# Side-chain replacements in a minibinder against a Thiothrix DUF3293 protein

A site built partly from loops and partly from helix asks a binder to cover exposed nonpolar groups while leaving nearby charges and backbone atoms with polar partners. On the DUF3293 domain-containing protein from Thiothrix, this meant accommodating Trp58 and Pro59 in one loop, Thr3 and Glu5 near the N terminus, and the acidic Glu94 and Asp138. All structures and effects described here were computed, not measured.

Target sequence: MVTPELLAAYHATLYQVRHSQGVFTLTTDNPSAELVDLLRETGSRCAAFITACNPYSWPVGDAENARAQRRLASQLRQAGYAAIPAIGLDPAGEWQGEESFLVPGLELEDAKLLGRQYAQNAILWMGADAVPKLVLLDC

Starting binder sequence: RITVRYLFEVGVFDPKSFGYYVQKIAKQNGLELTDEMVAKLRAAAGDPVAVADAMIEFFERNGNEELAAQAREARREVR

The 79-residue binder met the target mainly through helix 2, with additional contacts from helices 1 and 3. Every replacement was in the binder. Each mutant was made from and compared with the reference, the best design up to that point, initially the starting binder.

## K16H and L41F

Binder Lys16, in helix 2, lay against target Tyr56, formed a salt bridge with Asp138 and hydrogen-bonded through its backbone to Asn121. Leu41, in helix 3, rested on target Trp58. With K16H and L41F, the modelled interaction became weaker. His16 kept the Tyr56 and Asn121 contacts and reached target Cys139, but lost Asp138, while Phe41 still met Trp58. The missing ion pair may have mattered, although the two replacements were not separated.

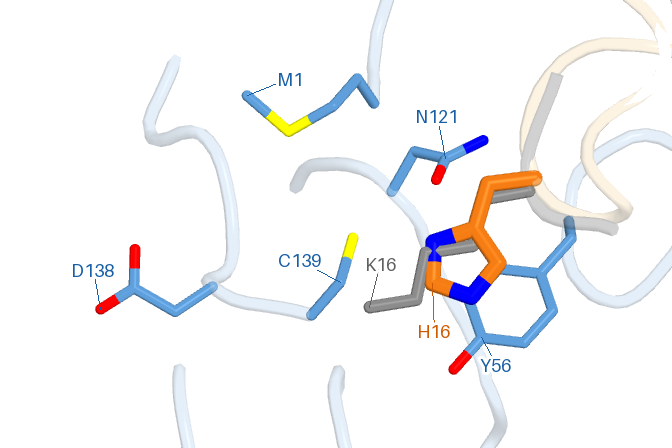
K16H beside target Tyr56, Asn121, Asp138 and Cys139, with the old side chain gray, the new one orange and target residues blue. Here and below, any dashes link polar atoms that lie close in one sampled model; a bond that most other predictions lack is treated as absent in the text.

## V38F and A45E

V38F enlarged a helix 3 valine that contacted target Pro59, and A45E put a charge on a loop alanine that grazed target Trp58. The modelled interaction was much weaker, and the binder could not be placed reliably. Crowding by phenylalanine or a carboxylate beside the nonpolar indole could have been responsible.

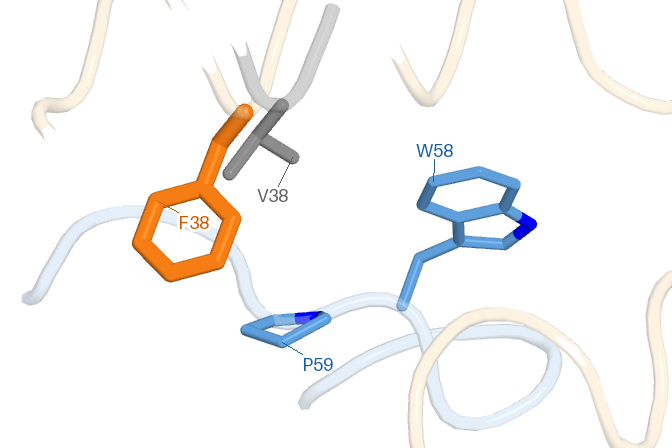
V38F with target Trp58 and Pro59.

## K16S and L41M

K16S shortened the lysine that spanned target Tyr56 and Asp138, while L41M put a more flexible chain against target Trp58. A large weakening of the modelled interaction followed, with no dependable arrangement of the complex. Serine was probably too short to cover Tyr56, but a contribution from methionine could not be excluded.

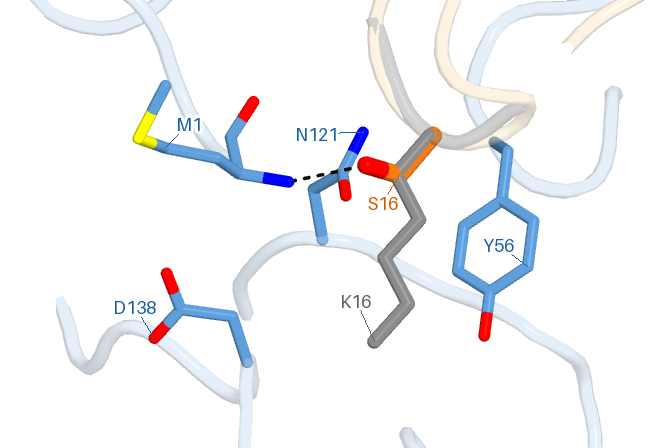
K16S near target Tyr56, Asn121 and Asp138.

## V12K and K24L

Binder Val12, in helix 1, only brushed target Thr3, whereas Lys24, in helix 2, formed a salt bridge with target Glu94. V12K and K24L left the modelled interaction essentially unchanged, and the reference was retained. Neither new residue made a lasting contact. The bridge from binder Lys16 to target Asp138 also disappeared, suggesting that neither ion pair was essential.

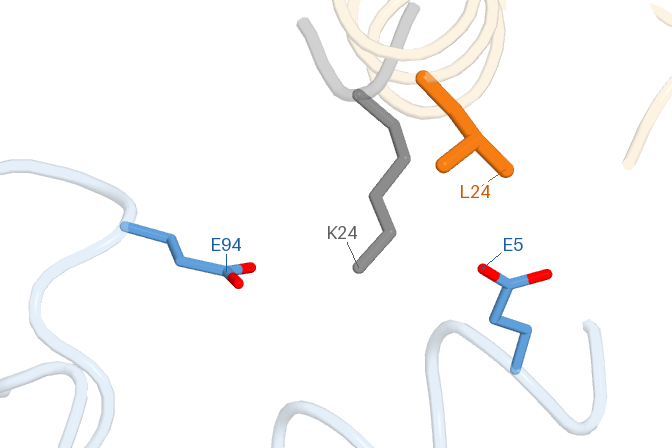
K24L with target Glu5 and Glu94.

## Y6F and V22L

Y6F removed the hydroxyl from a helix 1 tyrosine that hydrogen-bonded to target Glu5. V22L lengthened a helix 2 valine lying on target Trp58. Together they made the modelled interaction far weaker. Phe6 lost hold of the target and Leu22 stayed on Trp58, while binder Tyr20 and Tyr21 stopped packing against target Ala9 and Glu5, respectively. New salt bridges to target Glu94 and Glu64 apparently did not make up for the looser fit around Glu5.

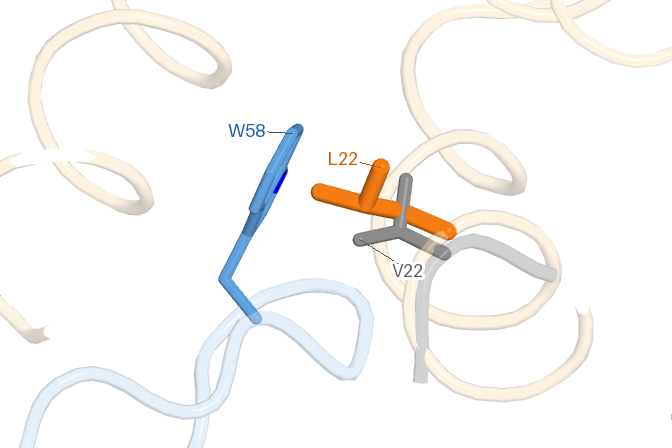
V22L against target Trp58.

## K16R and Y21F

K16R preserved the positive charge facing target Asp138. Y21F altered a helix 2 tyrosine that both covered and hydrogen-bonded to target Thr3 and Glu5. The modelled interaction weakened sharply. Arg16 gained a hydrogen bond to target Tyr56 but formed no salt bridge, and Phe21 kept its packing without either hydrogen bond. Covering two polar side chains with a ring that could not bond to them was a plausible cost.

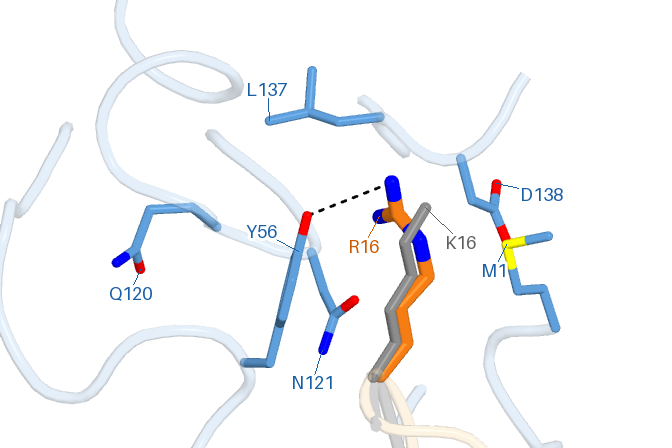
K16R among target Tyr56, Gln120, Asn121 and Asp138.

## V38L and R42E

In helix 3, V38L extended the valine on target Pro59, and R42E reversed the charge of an arginine lying along target Trp58. This mutant had a much weaker modelled interaction and no trustworthy binding geometry. Leucine may have fitted poorly in the valine's space, and glutamate would have offered the indole less nonpolar surface than arginine.

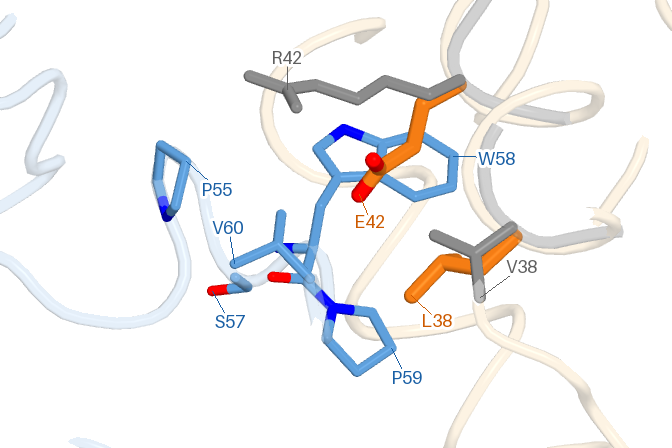
R42E and V38L laid onto the reference pose, near target Ser57, Trp58, Pro59 and Val60.

## D14V and Y21K

D14V replaced a loop aspartate that scarcely reached target Met1, and Y21K replaced the tyrosine bonded to target Thr3 and Glu5. The modelled interaction was greatly weakened, and the binder's position became uncertain. Lysine could in principle have paired with Glu5, but it lacked tyrosine's combination of a flat ring and a hydroxyl. The effect of Val14 remained unresolved.

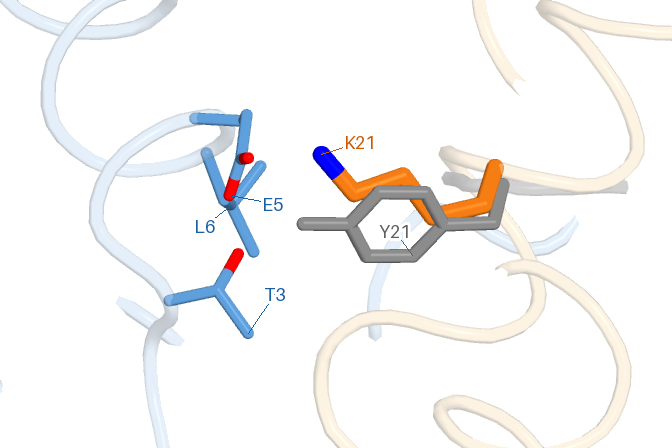
Y21K laid onto the reference pose, beside target Thr3, Glu5 and Leu6.

## D14Q and A74V

D14Q put a longer, neutral side chain in the loop position near target Met1. A74V changed a helix 5 alanine with no persistent target contact. The modelled interaction grew stronger, and this mutant became the reference.

Gln14 packed against target Thr3, and binder Val38 now reached target Trp58, while Val74 remained out of contact. Binder Pro15 lost its backbone hydrogen bond to Trp58, and Lys24 switched from target Glu94 to Glu5. Better coverage of Thr3 was a reasonable explanation, although Val74 might have acted through the fold.

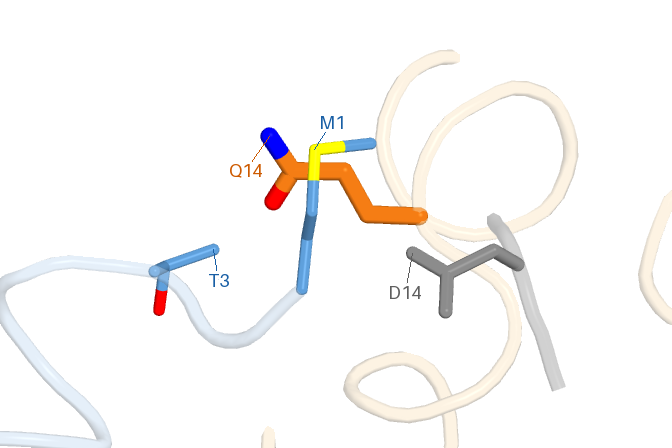
D14Q with target Met1 and Thr3.

## Y20F and V38P

Binder Tyr20, in helix 2, lay across target Glu5, Leu6 and Ala9, and Val38 contacted target Trp58 and Pro59. Y20F and V38P produced a far weaker modelled interaction. Phe20 retained all of the tyrosine's packing partners, but Pro38 hardly touched its own. This pointed toward lost packing or a disturbed helix 3, without ruling out a role for the Tyr20 hydroxyl.

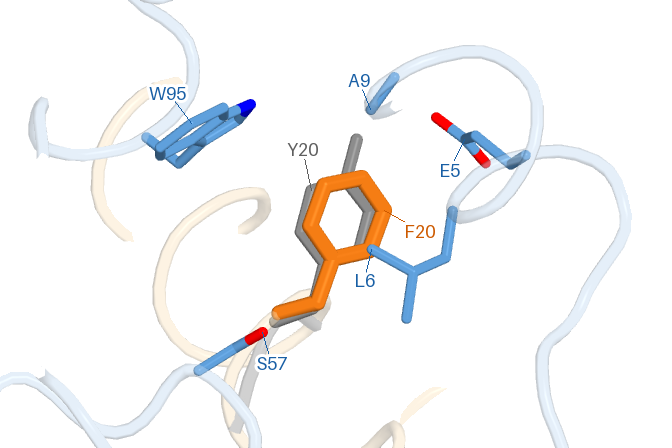
Y20F near target Glu5, Leu6, Ala9 and Trp95.

## K16M and F18H

K16M removed the charge paired with target Asp138, and F18H changed a helix 2 phenylalanine resting on target Trp58. The outcome was a weaker modelled interaction. Met16 held on to target Tyr56 and Asn121 without the salt bridge, and His18 still met Trp58. Because the bridge had seemed dispensable earlier, the smaller, more polar ring at position 18 was a credible cause.

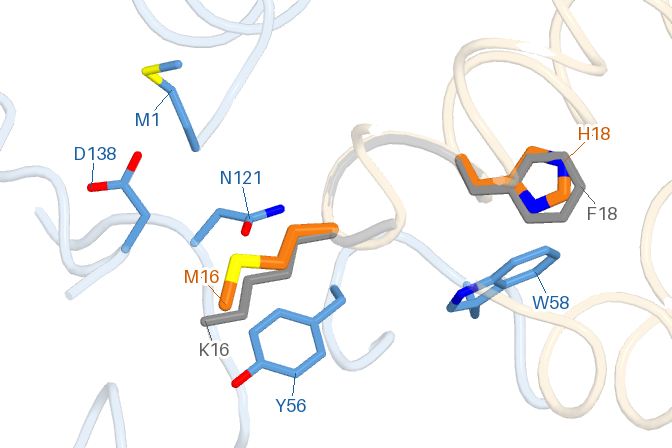
K16M and F18H with target Tyr56, Trp58, Asn121 and Asp138.

## F18W and G19W

F18W enlarged the ring on target Trp58, and G19W added another indole at a helix 2 glycine that skimmed target Tyr56, Ser57 and Trp58. The modelled interaction became very much weaker, leaving no well-defined complex. Glycine probably let the helix approach this loop closely, an arrangement that so much added bulk would obstruct.

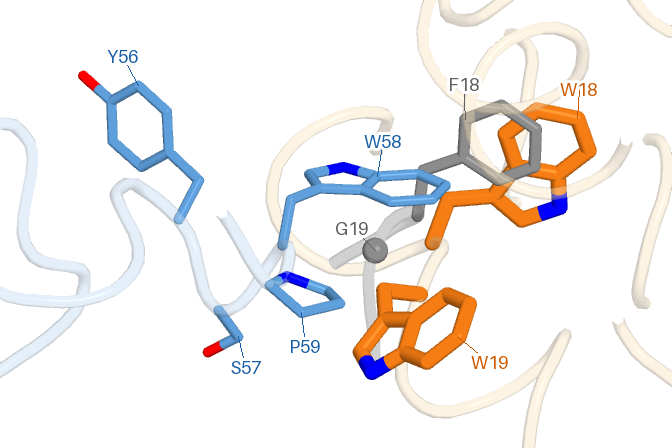
G19W and F18W beside target Tyr56, Ser57, Trp58 and Pro59.

## L33Y and D35Y

Binder Leu33, in a loop, made marginal contact with target Pro59, and Asp35, in helix 3, had no regular partner on the target. L33Y and D35Y weakened the modelled interaction. Both tyrosines nevertheless packed on Pro59, and Tyr35 extended to target Val60 and Gly61. These added contacts did not explain the result.

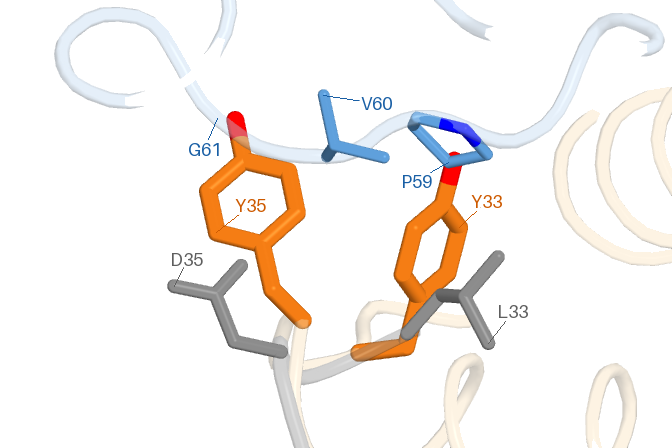
D35Y and L33Y with target Pro59, Val60 and Gly61.

## Q23S and R42P

Q23S shortened a helix 2 glutamine that lay on target Pro59 and hydrogen-bonded to the backbone of Ser57. R42P replaced the arginine on target Trp58. The modelled interaction was far weaker, and no reliable placement emerged. Both replacements withdrew long side chains from the same target loop, and proline may also have distorted helix 3.

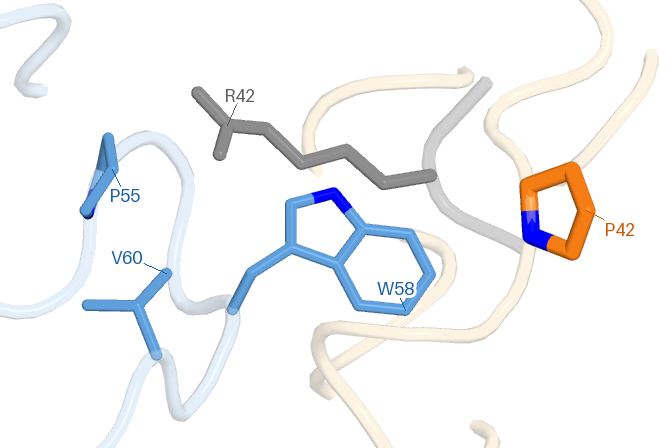
R42P laid onto the reference pose, near target Pro55, Trp58 and Val60.

## I2F and K24A

I2F altered a loop isoleucine at the fringe of target Glu5, and K24A removed the lysine now paired with that glutamate. The modelled interaction weakened markedly. Phe2 packed against Glu5, while Ala24 had no stable contact. Binder Lys27 lost its hydrogen bond to the backbone of target Glu94, and Val38 left Trp58. An aromatic ring may have been a poor neighbour for the carboxylate, but the cause was not isolated.

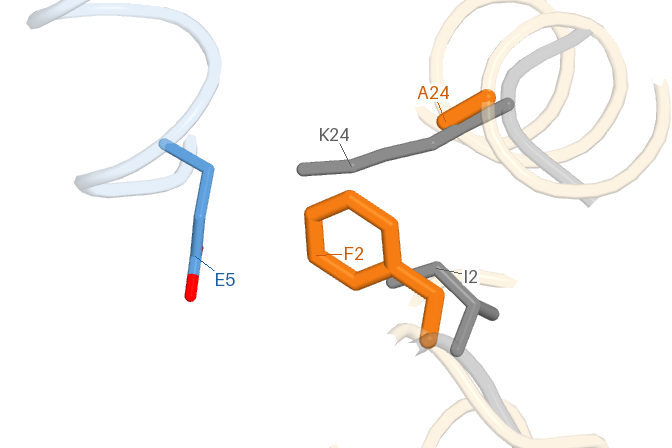
I2F and K24A with target Glu5.

## K24P and L41F

K24P placed proline in helix 2 at the lysine bridged to target Glu5, and L41F replaced the leucine on target Trp58. Here the modelled interaction became stronger, and both replacements were carried into a new reference.

Pro24 made no steady contact, and Phe41 packed on Trp58. In helix 1, binder Tyr6 now packed against and hydrogen-bonded to target Glu5, and Val10 reached Thr3. Binder Lys27 left target Glu94, and Gln23 lost its bond to target Ser57. Proline may have shifted the helices usefully, and phenylalanine may have suited the indole. However, L41F had also appeared in a mutant with a weaker modelled interaction, so neither replacement could be credited alone.

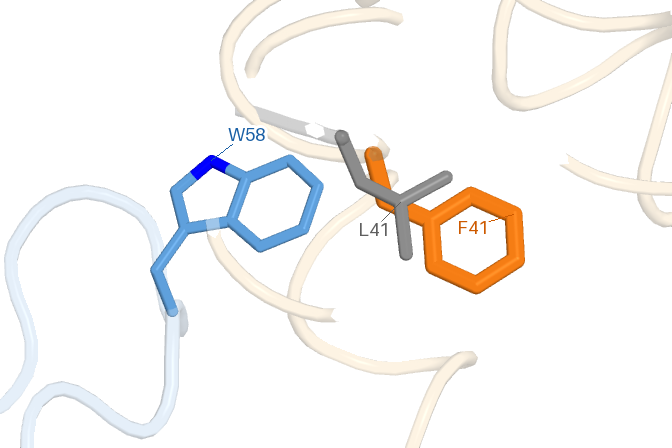
L41F against target Trp58.

## K16H and M55V

In this reference, binder Lys16 contacted target Tyr56 and Asn121 without bridging to Asp138, and Met55, in helix 4, made no sustained target contact. K16H and M55V left the modelled interaction much weaker. His16 kept both contacts and added target Cys139, but binder Tyr6 and Val10 lost target Glu5 and Thr3. Val55, also out of contact, may have changed the binder's internal packing and displaced helix 1.

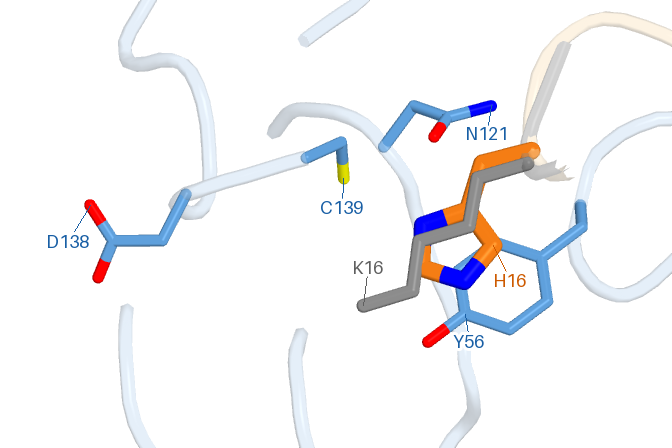
K16H with target Tyr56, Asn121, Asp138 and Cys139.

## K16H and Y21I

K16H, at the lysine on target Tyr56, was combined with Y21I, at the tyrosine bonded to target Thr3 and Glu5. Substantial weakening of the modelled interaction resulted. His16 preserved the lysine's contacts, whereas Ile21 only packed on Glu5, and binder Val22 lost target Pro59. As in the other mutants at position 21, removal of the hydrogen-bonding phenol was a likely cause.

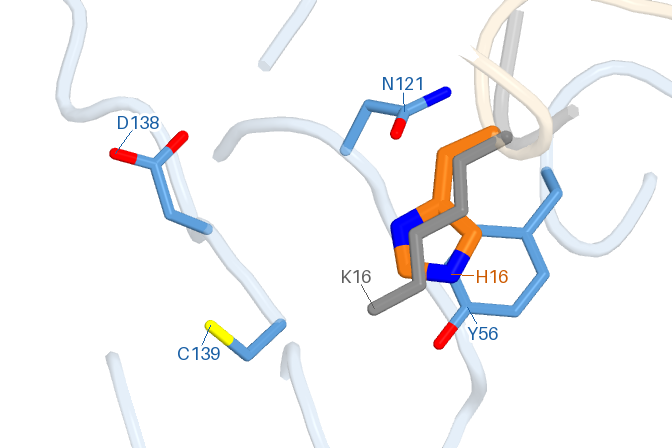
K16H near target Tyr56, Asn121 and Asp138.

## K16H and D35P

K16H again changed the lysine contacting target Tyr56 and Asn121, and D35P replaced the helix 3 aspartate that had no steady target partner. The modelled interaction was about as strong as before, so the reference stood. His16 kept both contacts and hydrogen-bonded to target Asp138, while Pro35 stayed clear. Unless proline offset a cost, histidine was tolerated here, which would implicate M55V and Y21I in the two preceding results.

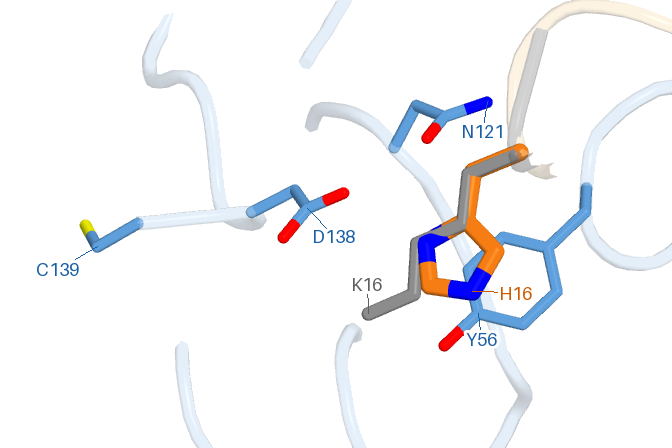
K16H and the neighbouring target Tyr56, Asn121, Asp138 and Cys139.

## What the predictions favored at this site

The best design carried D14Q, K24P, L41F and A74V. Its modelled interaction was far stronger than that of the starting binder, and its interface was predicted with confidence.

Final binder sequence: RITVRYLFEVGVFQPKSFGYYVQPIAKQNGLELTDEMVAKFRAAAGDPVAVADAMIEFFERNGNEELAAQAREVRREVR

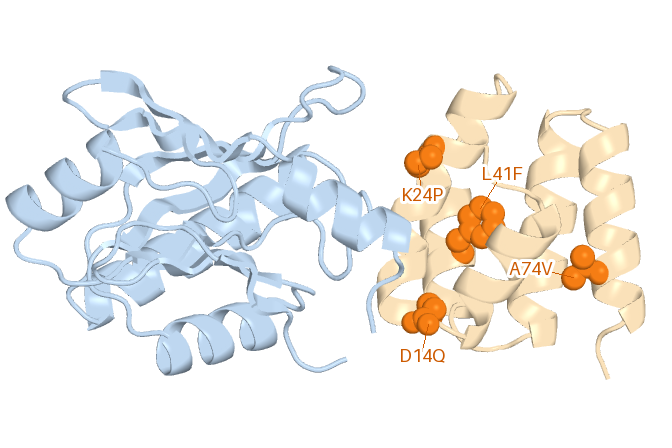
The final complex, with the target pale blue, the binder pale orange and side chains that differ from the start shown as orange spheres.

Because replacements came in pairs, preferences at single positions remained inferences. Around target Trp58 and Pro59, the predictions favored close, largely nonpolar packing: phenylalanine at binder positions 18 and 41, valine at 22 and 38, and the long chains of Gln23 and Arg42, with Gly19 leaving room for the loop.

At the target's N terminus, they favored rings combined with hydrogen-bonding groups. Binder Tyr21 bonded to target Thr3 and Glu5, Tyr6 to Glu5, and Ser17 to the backbone of Met1 and Thr3. Binder Tyr20 covered target Glu5, Leu6 and Ala9, while Val10 and Gln14 surrounded Thr3. Binder position 16 suited lysine, or possibly histidine, lying on target Tyr56 with its backbone bonded to Asn121.

Salt bridges appeared optional, since the final interface had none. The predictions argued against replacing the tyrosines at binder positions 6, 20 and 21, adding bulk at 19, 22 or 38, and putting acidic residues beside target Trp58 or proline at binder positions 38 and 42.